# Fitting a minibinder to a beta helix

A site built from short strands and loops poses a double chemical problem. Its exposed backbone offers hydrogen bonds only to a partner in the proper register, and its mix of polar, charged and oily side chains must trade water for whatever that partner brings. Here the site belongs to a right-handed beta helix domain-containing protein from an Acidobacteriota bacterium, and the partner is a 76-residue minibinder.

The target sequence, which may be one domain of the protein: MQGSNNSLRWNETTGNGYAVPNDDFGIGILSGDNNLVEENTAYGNTNGIIIFPPATNTRVRGNVVVGNPPIQQSTGVPGTAGVDIWDQSAPGATSFDKNICVTGVNAPCPNLAPSQVPRKPGL

The starting binder: DDDERSFSFYVDLRDASGEVVERLRLPASFLDRDSVALVGDWTVRATPLPGGRPTVRIEHGDSVDEFMLANARRRR

Backbone model:
């Protein structure tokens, strides 16, 4: 049988990181299998959500991940500017569905302005 | 005061069929220190790192899952 099947749901993270190197994040999946990241909100972090290389079969669904980093923190240096969603896991190890995000690395972030797709109270 | 009020970490423990067995709310008091909770067959651990970054580790059978909420809050 696969490992544990946990879900991180309804978490809000903000204001994380403007240190160098800029790999801080609001939510990180460091390792594990079959975990669900669902309906969380991340904003104002260097990176919104990072899925790290050891994680497998991660499902990222229905999150609102925008404004990571805040526009004024861009540096133009890869890896120091951060993105809303950064998938560092192996190809095919993470699936994405119905997230609201603007920027991503290896993540299918739709190019939607947050004011056009309000999903959660308080954004 | 907002810094001290940190966040709660919400995690659902699910069985192999995907059903939620337990819905956990891990408060700052659990996340800010070395903490262990036994919930049914799950072991839930929190390990604070320097700078107030809690790592949450969930163990169930041979499975280990780790999550981190980096710089999510600071304790006073």
């Amino acid at each position: 049988m696969q490992g544990s099947n946990n879900s991180l749901r309804w978490n809000e993270t903000t204001g994380n990181g403007y240190a160098v190197p800029n790999d801080d994040f609001g939510i990180g999946i460091l390792s594990g299998d079959n975990n669900l990241v669902e309906e969380n909100t991340a904003y104002g972090n260097t990176n919104g959500i990072i899925i790290f290389p050891p994680a497998t079969n991660t499902r990222v669904r229905g999150n609102v991940v925008v404004g990571n980093p805040p526009i004024q923190q861009s540096t133009g240096v890869p890896g120091t500017a951060g993105v809303d969603i950064w998938d560092q896991s192996a190809p095919g190890a993470t699936s994405f569905d119905k997230n609201i995000c603007v920027t991503g690395v290896n993540a299918p972030c739709p190019n939607l302005a947050p004011s056009q797709v309000p999903r959660k109270p308080g954004l | 005061d907002d810094d001290e009020r940190s966040f709660s970490f919400y995690v659902d423990l699910r069985d192999a069929s995907g059903e939620v067995v337990e819905r956990l709310r891990l408060p700052a008091s659990f996340l800010d220190r070395d903490s262990v909770a036994l919930v049914g067959d799950w072991t839930v651990r929190a390990t604070p790192l320097p700078g107030g970054r809690p790592t949450v580790r969930i163990e169930h059978g041979d499975s280990v899952d780790e999550f981190m909420l980096a710089n999510a809050r600071r304790r006073r």

Every structure and every change in binding described here is a computational prediction, unconfirmed by measurement. Each variant is compared with its parent, the best design up to that point.

## 1. Arg14 to Tyr

What happens when Arg14, in the binder's first strand, becomes Tyr?

Result: The variant ranks worse, and Arg14 stays. In the parent, this arginine pairs its backbone with target Asn5, rests against that residue and hydrogen-bonds to target Ser7. The tyrosine variant cannot be placed reliably on the target, so its contacts are unknown. A rigid ring may be a poor substitute for a flexible polar chain here.

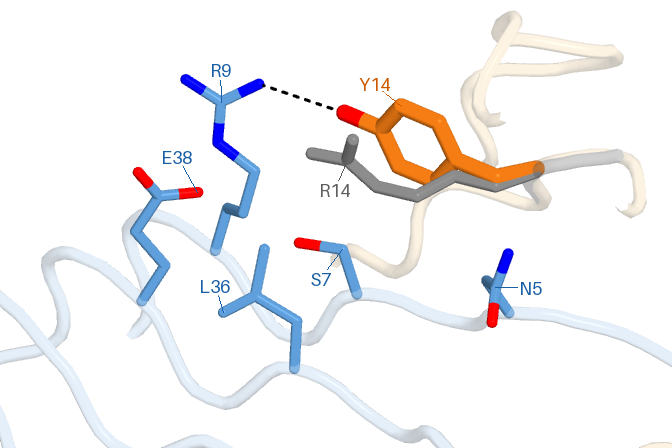
Binder Arg14 to Tyr, with the old side chain in gray, the new one in orange, and target residues including Asn5, Ser7 and Arg9 in blue. These views use one predicted model apiece and draw its polar contacts as dashes; the text counts only contacts that most of the models share.

## 2. Phe7 to Ile

How does the binder respond when loop residue Phe7 becomes Ile?

Result: It ranks about the same, so the parent is kept. The phenylalanine only grazes target Glu12, and isoleucine makes no lasting contact. The ring appears to contribute little to the interface.

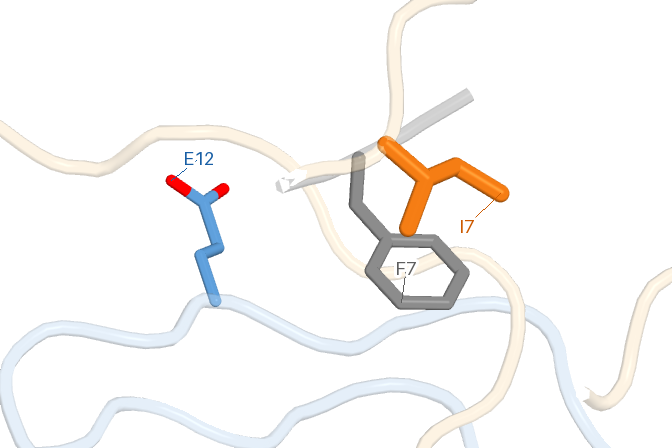
Binder Phe7 to Ile, shown with target Glu12.

## 3. Asp65 to Ser

Asp65 lies in the binder's sixth strand. What does Ser do in its place?

Result: This variant ranks better and becomes the parent. Aspartate hydrogen-bonds to target Ser4, Asn6, Asn35 and the backbone of Asp33, and lies against Gly32 and Asn35. Serine keeps just the bond to Asn35, while elsewhere binder Arg14 comes near the like-charged target Arg9.

These contacts do not explain the gain. One possibility is that a small neutral hydroxyl costs less to strip of water than a carboxylate, especially near the acidic target Asp33.

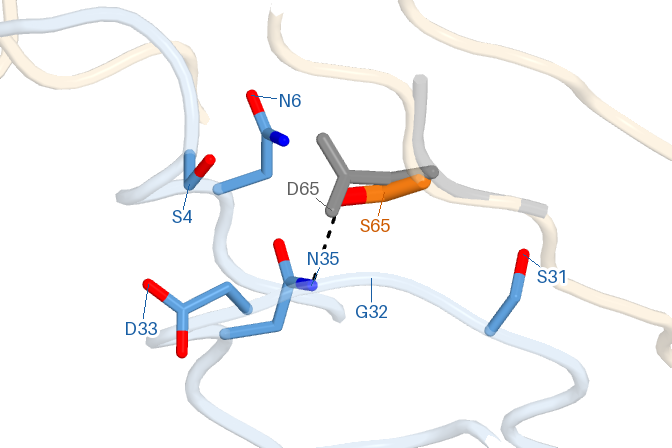
Binder Asp65 to Ser among target Ser4, Asn6, Gly32, Asp33 and Asn35.

## 4. Asp12 to Glu

Does changing Asp12 to Glu in the binder's first strand matter?

Result: Yes, the variant ranks better, and Glu12 is carried forward. Both acids pair their backbone with target Ser7, lie against it and form a salt bridge with target Arg9. Glutamate also packs against Arg9. Since the charge is unchanged, the benefit probably comes from the extra methylene, which can lie alongside the arginine while preserving the ion pair.

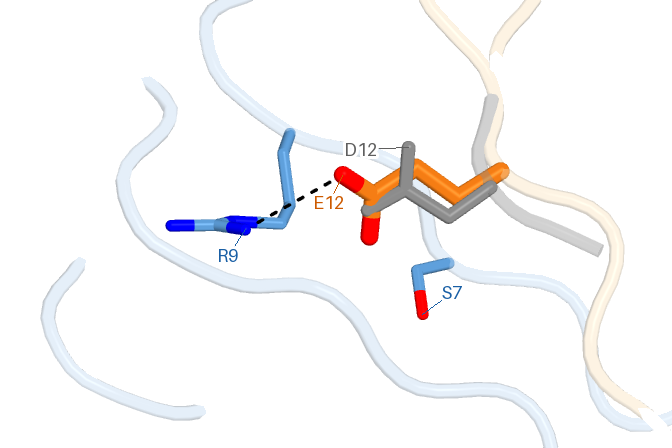
Binder Asp12 to Glu beside target Ser7 and Arg9.

## 5. Ile58 to Ser

What follows from replacing Ile58, in the binder's fifth strand, with Ser?

Result: The variant ranks far worse and is dropped. Isoleucine rests against target Asn6, whereas serine hydrogen-bonds to it. Binder Arg53 gains packing with target Asp24, but binder Phe9, Glu66 and Phe67 lose theirs with target Leu8, Leu30 and Asn35, respectively. These scattered losses suggest that hydrophobic bulk at position 58 supports the surrounding interface in a way a new hydrogen bond cannot.

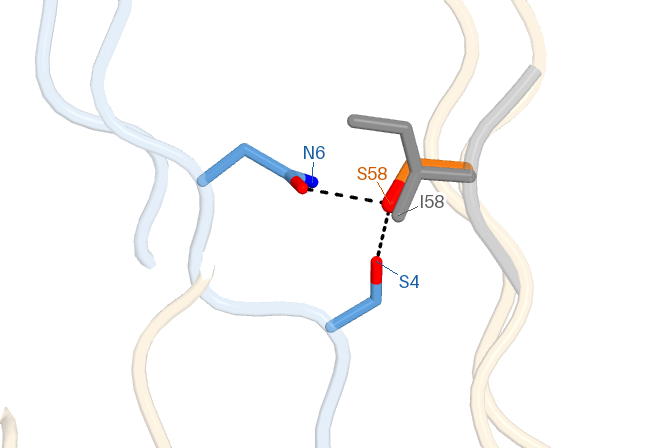
Binder Ile58 to Ser near target Ser4 and Asn6.

## 6. Ser6 to Ala

Does the ranking move when binder loop residue Ser6 becomes Ala?

Result: It is essentially unchanged, and Ser6 is retained. Neither residue holds a contact with the target, so removing the hydroxyl seems to cost the interface nothing.

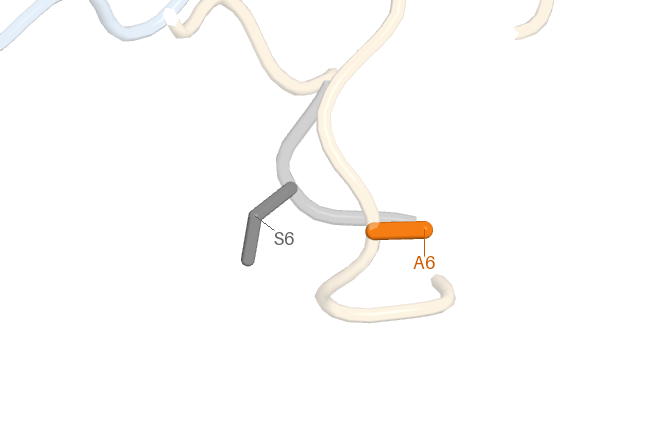
Binder Ser6 to Ala, with the old binder overlaid on the new pose and no target residue close enough to draw.

## 7. Phe9 to Ile

How does a variant fare with Phe9 changed to Ile in the binder's first strand?

Result: It ranks far better and takes over as parent. Phenylalanine packs against target Leu8, while isoleucine merely brushes target Asn11, so the local contacts offer no explanation. The gains appear in the binder's tail, where Arg75 now lies against target Trp10 and Asn11 and hydrogen-bonds to the backbone of target Glu39. The smaller, beta-branched side chain suits a strand and may let the binder settle so that its tail reaches the target.

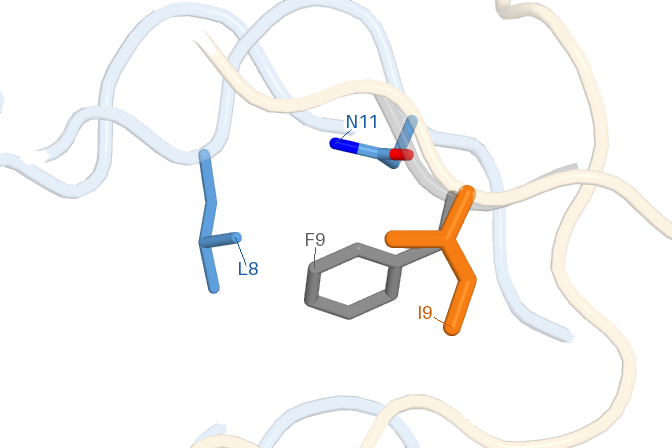
Binder Phe9 to Ile, shown with target Leu8 and Asn11.

## 8. Met68 to Phe

What is the effect of changing Met68 to Phe in the binder's sixth strand?

Result: Phenylalanine ranks worse, so the parent keeps methionine. Both pair their backbone with target Gly28 and touch target Phe25, but the ring in this variant loses methionine's contact with target Leu30. Binder Ser65 gains a hydrogen bond to target Ser4, evidently without making up the difference. In this parent, a flexible chain may span the two hydrophobic residues more easily.

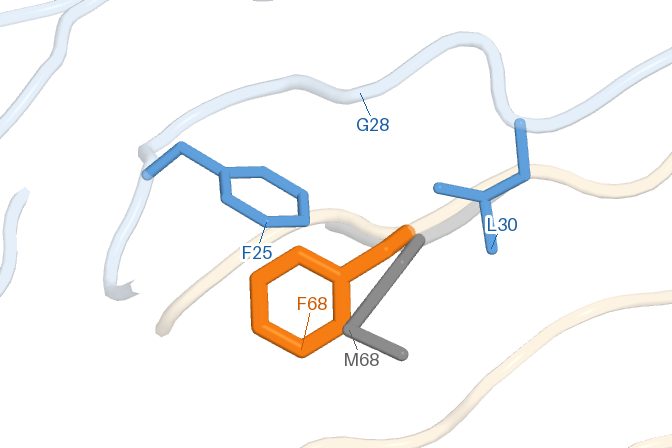
Binder Met68 to Phe with target Phe25, Gly28 and Leu30.

## 9. Phe67 to Ser

In the same binder strand, what does changing Phe67 to Ser do?

Result: The design ranks far worse, and the parent stands. The ring sits against target Leu8 and Ile29 along with Asn6 and Asn35. With serine, the prediction yields no dependable binding arrangement. A small hydroxyl side chain presumably cannot cover this partly hydrophobic patch.

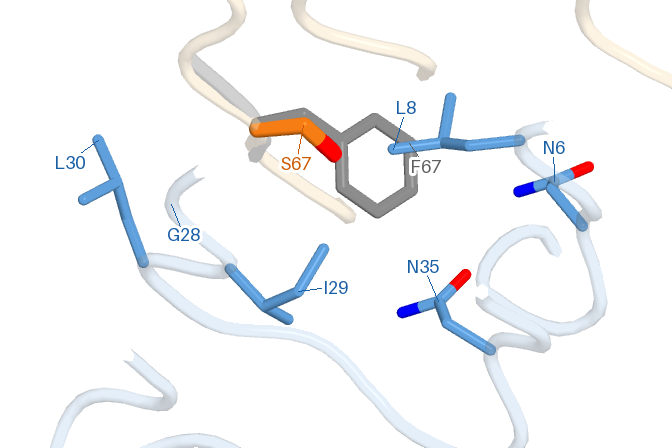
Binder Phe67 to Ser, with target residues including Asn6, Leu8, Ile29 and Asn35.

## 10. Ala37 to Leu

Ala37 sits in the binder's third strand. What if it becomes Leu?

Result: Variant and parent rank about level, and Ala37 stays. Neither side chain engages the target consistently, so the added hydrophobic surface apparently has nothing there to bury itself against.

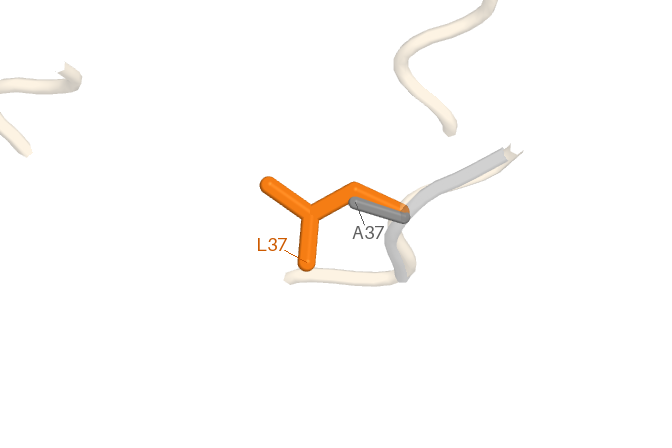
Binder Ala37 to Leu, with no target residue near enough to be shown.

## 11. Val11 to Leu

How does changing Val11 to Leu in the binder's first strand turn out?

Result: The ranking hardly moves, and the substitution is not kept. Both residues only skim target Ser7 and Leu8. Neighboring binder Tyr10 gains a backbone hydrogen bond with target Arg9, a reminder that an added contact in a model need not improve its ranking.

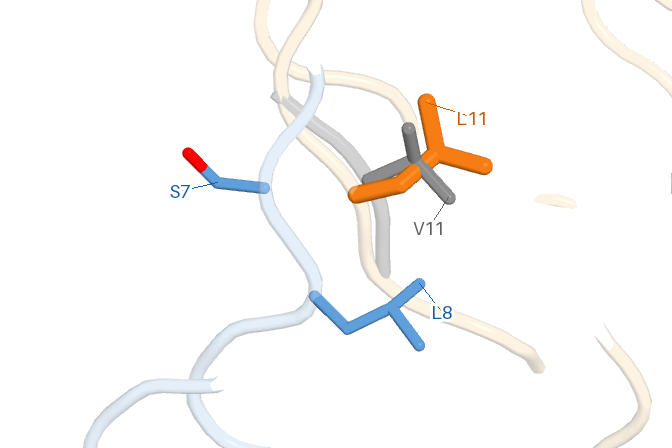
Binder Val11 to Leu near target Ser7 and Leu8.

## 12. Arg76 to Leu

What happens when the binder's C-terminal Arg76 becomes Leu?

Result: The two designs rank alike, leaving the parent in place. Either residue makes only glancing contact with target Glu12. Although arginine and glutamate carry opposite charges, this loose encounter at the chain's end appears to count for little.

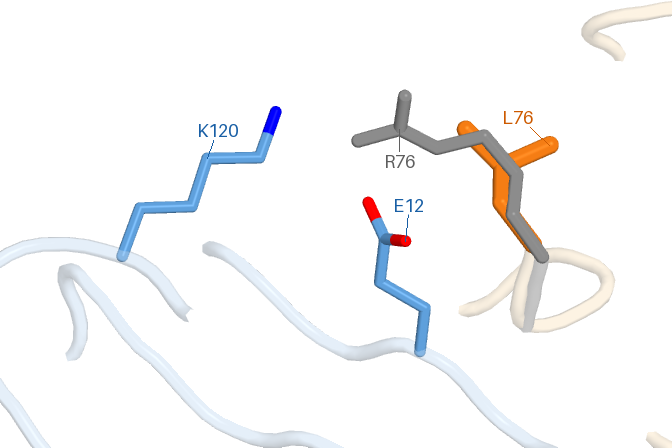
Binder Arg76 to Leu, shown with target Glu12 and Lys120.

## 13. Phe67 to Gln

How does the binder fare with Phe67 changed to Gln?

Result: It ranks far worse, and Phe67 remains. The parent's ring covers target Asn6, Leu8, Ile29 and Asn35, whereas the glutamine variant has no trustworthy placement. Glutamine is considerably longer than serine, yet both fare badly. This suggests that the patch needs a broad nonpolar surface, which length alone does not supply.

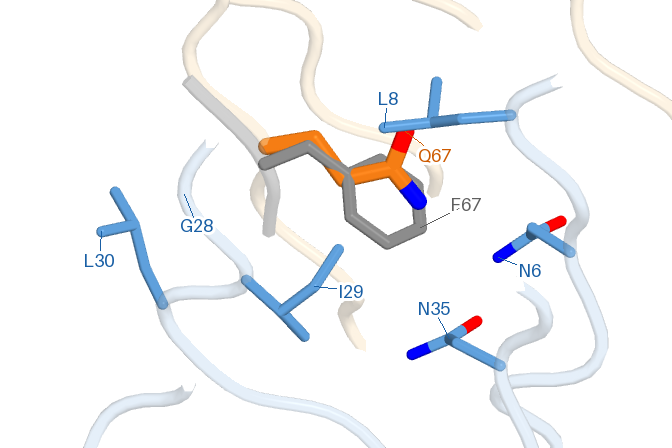
Binder Phe67 to Gln, with target residues including Asn6, Leu8, Ile29 and Asn35.

## 14. Leu69 to Met

What comes of changing Leu69 to Met in the binder's sixth strand?

Result: The methionine variant ranks worse and is set aside. Both side chains contact target Leu8, Asn11, Thr13 and Ile27. The difference lies next door, where binder Ala70 loses its packing with target Asn16 and its backbone pairing with target Gly26. Leucine's branched shape may hold this end of the strand in better register.

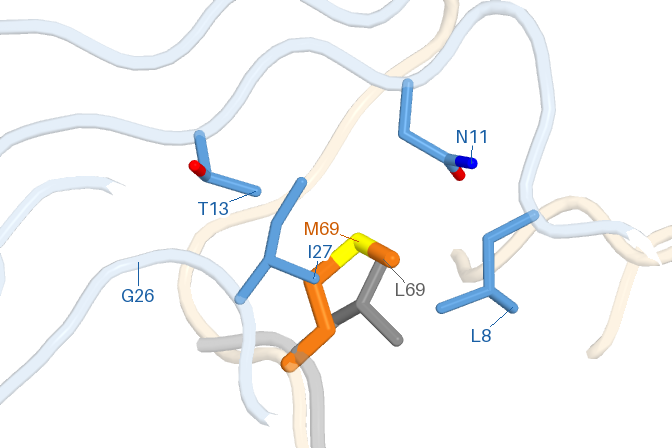
Binder Leu69 to Met among target Leu8, Asn11, Thr13, Gly26 and Ile27.

## 15. Asn71 to Leu

Binder Asn71 lies in the loop after that strand. What does Leu do there?

Result: Leucine ranks worse, so Asn71 is kept. Asparagine hydrogen-bonds to target Asn16 and nestles against it, while leucine has no polar side-chain group and only grazes target Thr14. Binder Ala72 gains contact with Thr14, but binder Arg73 loses its backbone pairing with target Glu12, and binder Arg75 loses both pairing and packing with target Trp10. The asparagine probably helps steer the tail along the target.

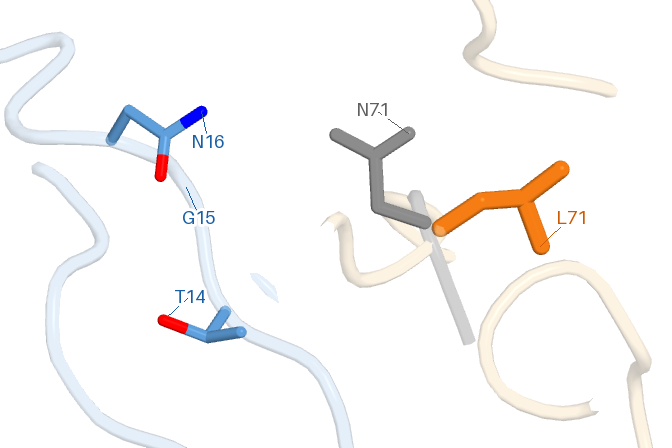
Binder Asn71 to Leu beside target Thr14, Gly15 and Asn16.

## 16. Ile58 to Leu

Where does the binder rank with Ile58 changed to Leu?

Result: It ranks about even with the parent, which is retained. Leucine rests against target Asn6 just as isoleucine does. Taken with the serine variant, this suggests that position 58 needs nonpolar bulk but tolerates different branching.

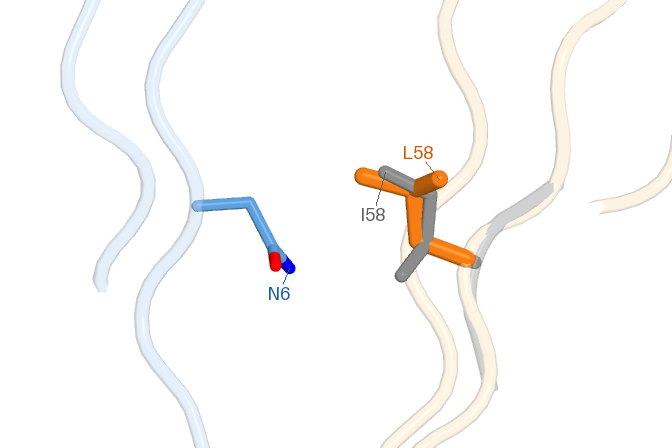
Binder Ile58 to Leu next to target Asn6.

## 17. Glu66 to Ala

What is the outcome of changing Glu66 to Ala in the binder's sixth strand?

Result: There is no appreciable change in rank, and Glu66 stays. Alanine gives up the side-chain hydrogen bonding to target Ser31 but preserves backbone pairing with target Leu30 and Ser31, as well as packing against Leu30. Binder Ser65 also gains a hydrogen bond to target Ser4. Position 66 seems to work mainly through its backbone.

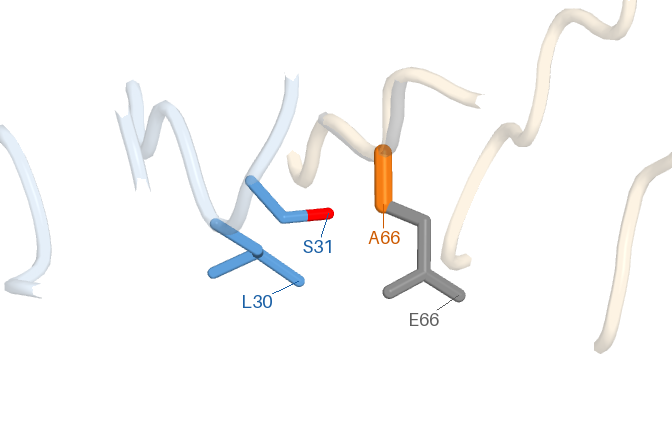
Binder Glu66 to Ala with target Leu30 and Ser31.

## 18. Gly51 to Arg, Pro54 to Val and Met68 to Phe

What happens when the binder combines Gly51 to Arg in a loop, Pro54 to Val in the fifth strand and Met68 to Phe in the sixth?

Result: The combination ranks better, and all three substitutions are kept. Arg51 forms a salt bridge with target Asp24, where glycine had no persistent contact. Position 54 has no lasting target contact before or after, though valine generally suits a strand better than proline. Phe68 preserves methionine's contacts with target Phe25, Gly28 and, this time, Leu30.

Elsewhere, binder Arg53 meets target Asn16 and binder Ser65 bonds to target Ser4, while binder Leu69 loses contact with target Ile27 and binder Ala70 loses a backbone hydrogen bond to target Asn16. No substitution can take the credit alone. Phe68 ranks worse by itself, so the others may either accommodate it or outweigh its cost.

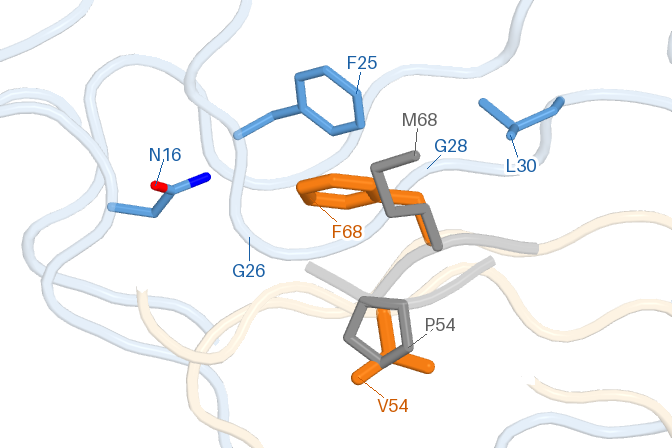
Binder Met68 to Phe and Pro54 to Val, with target Asn16, Phe25, Gly26, Gly28 and Leu30.

## What this target wants

The best design is variant 18, which ranks far better than the start and has a confidently predicted interface. It carries Phe9 to Ile, Asp12 to Glu, Gly51 to Arg, Pro54 to Val, Asp65 to Ser and Met68 to Phe.

Its sequence: DDDERSFSIYVELRDASGEVVERLRLPASFLDRDSVALVGDWTVRATPLPRGRVTVRIEHGDSVSEFFLANARRRR

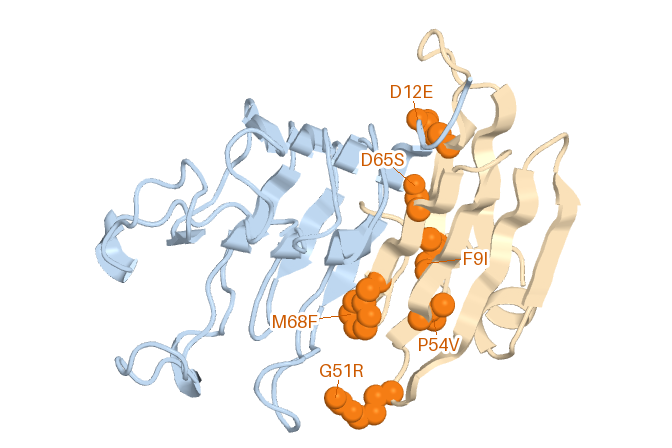
The final complex, with the target in pale blue, the binder in pale orange and side chains that differ from the start as orange spheres.

The predictions favor a binder that pairs backbone with backbone. Its first strand joins target Asn5 and Ser7, its sixth runs along target Gly26 to Ser31, and its tail reaches target Trp10 and Glu12 through binder Arg75 and Arg73.

On that framework, they favor nonpolar anchors in the binder: Phe67 over target Leu8 and Ile29, Leu69 beside target Leu8 and Thr13, and Ile or Leu at position 58 against target Asn6. Ile is strongly preferred to Phe at binder position 9, probably for indirect reasons. Binder position 68 appears best when it spans target Phe25 and Leu30, as Met does and as Phe does in the combined variant.

Among the binder's polar residues, the predictions favor Glu12 against target Arg9, Arg14 by target Asn5 and Ser7, a small neutral Ser65 near target Asn35, and Asn71 leading into the tail. Arg51 opposite target Asp24 is plausible but untested alone.

Above all, they disfavor polar replacements at binder positions 58 and 67, followed by Tyr14, Met69, Leu71 and Phe68 on its own. They are indifferent to the substitutions tried at binder positions 6, 7, 11, 37, 66 and 76.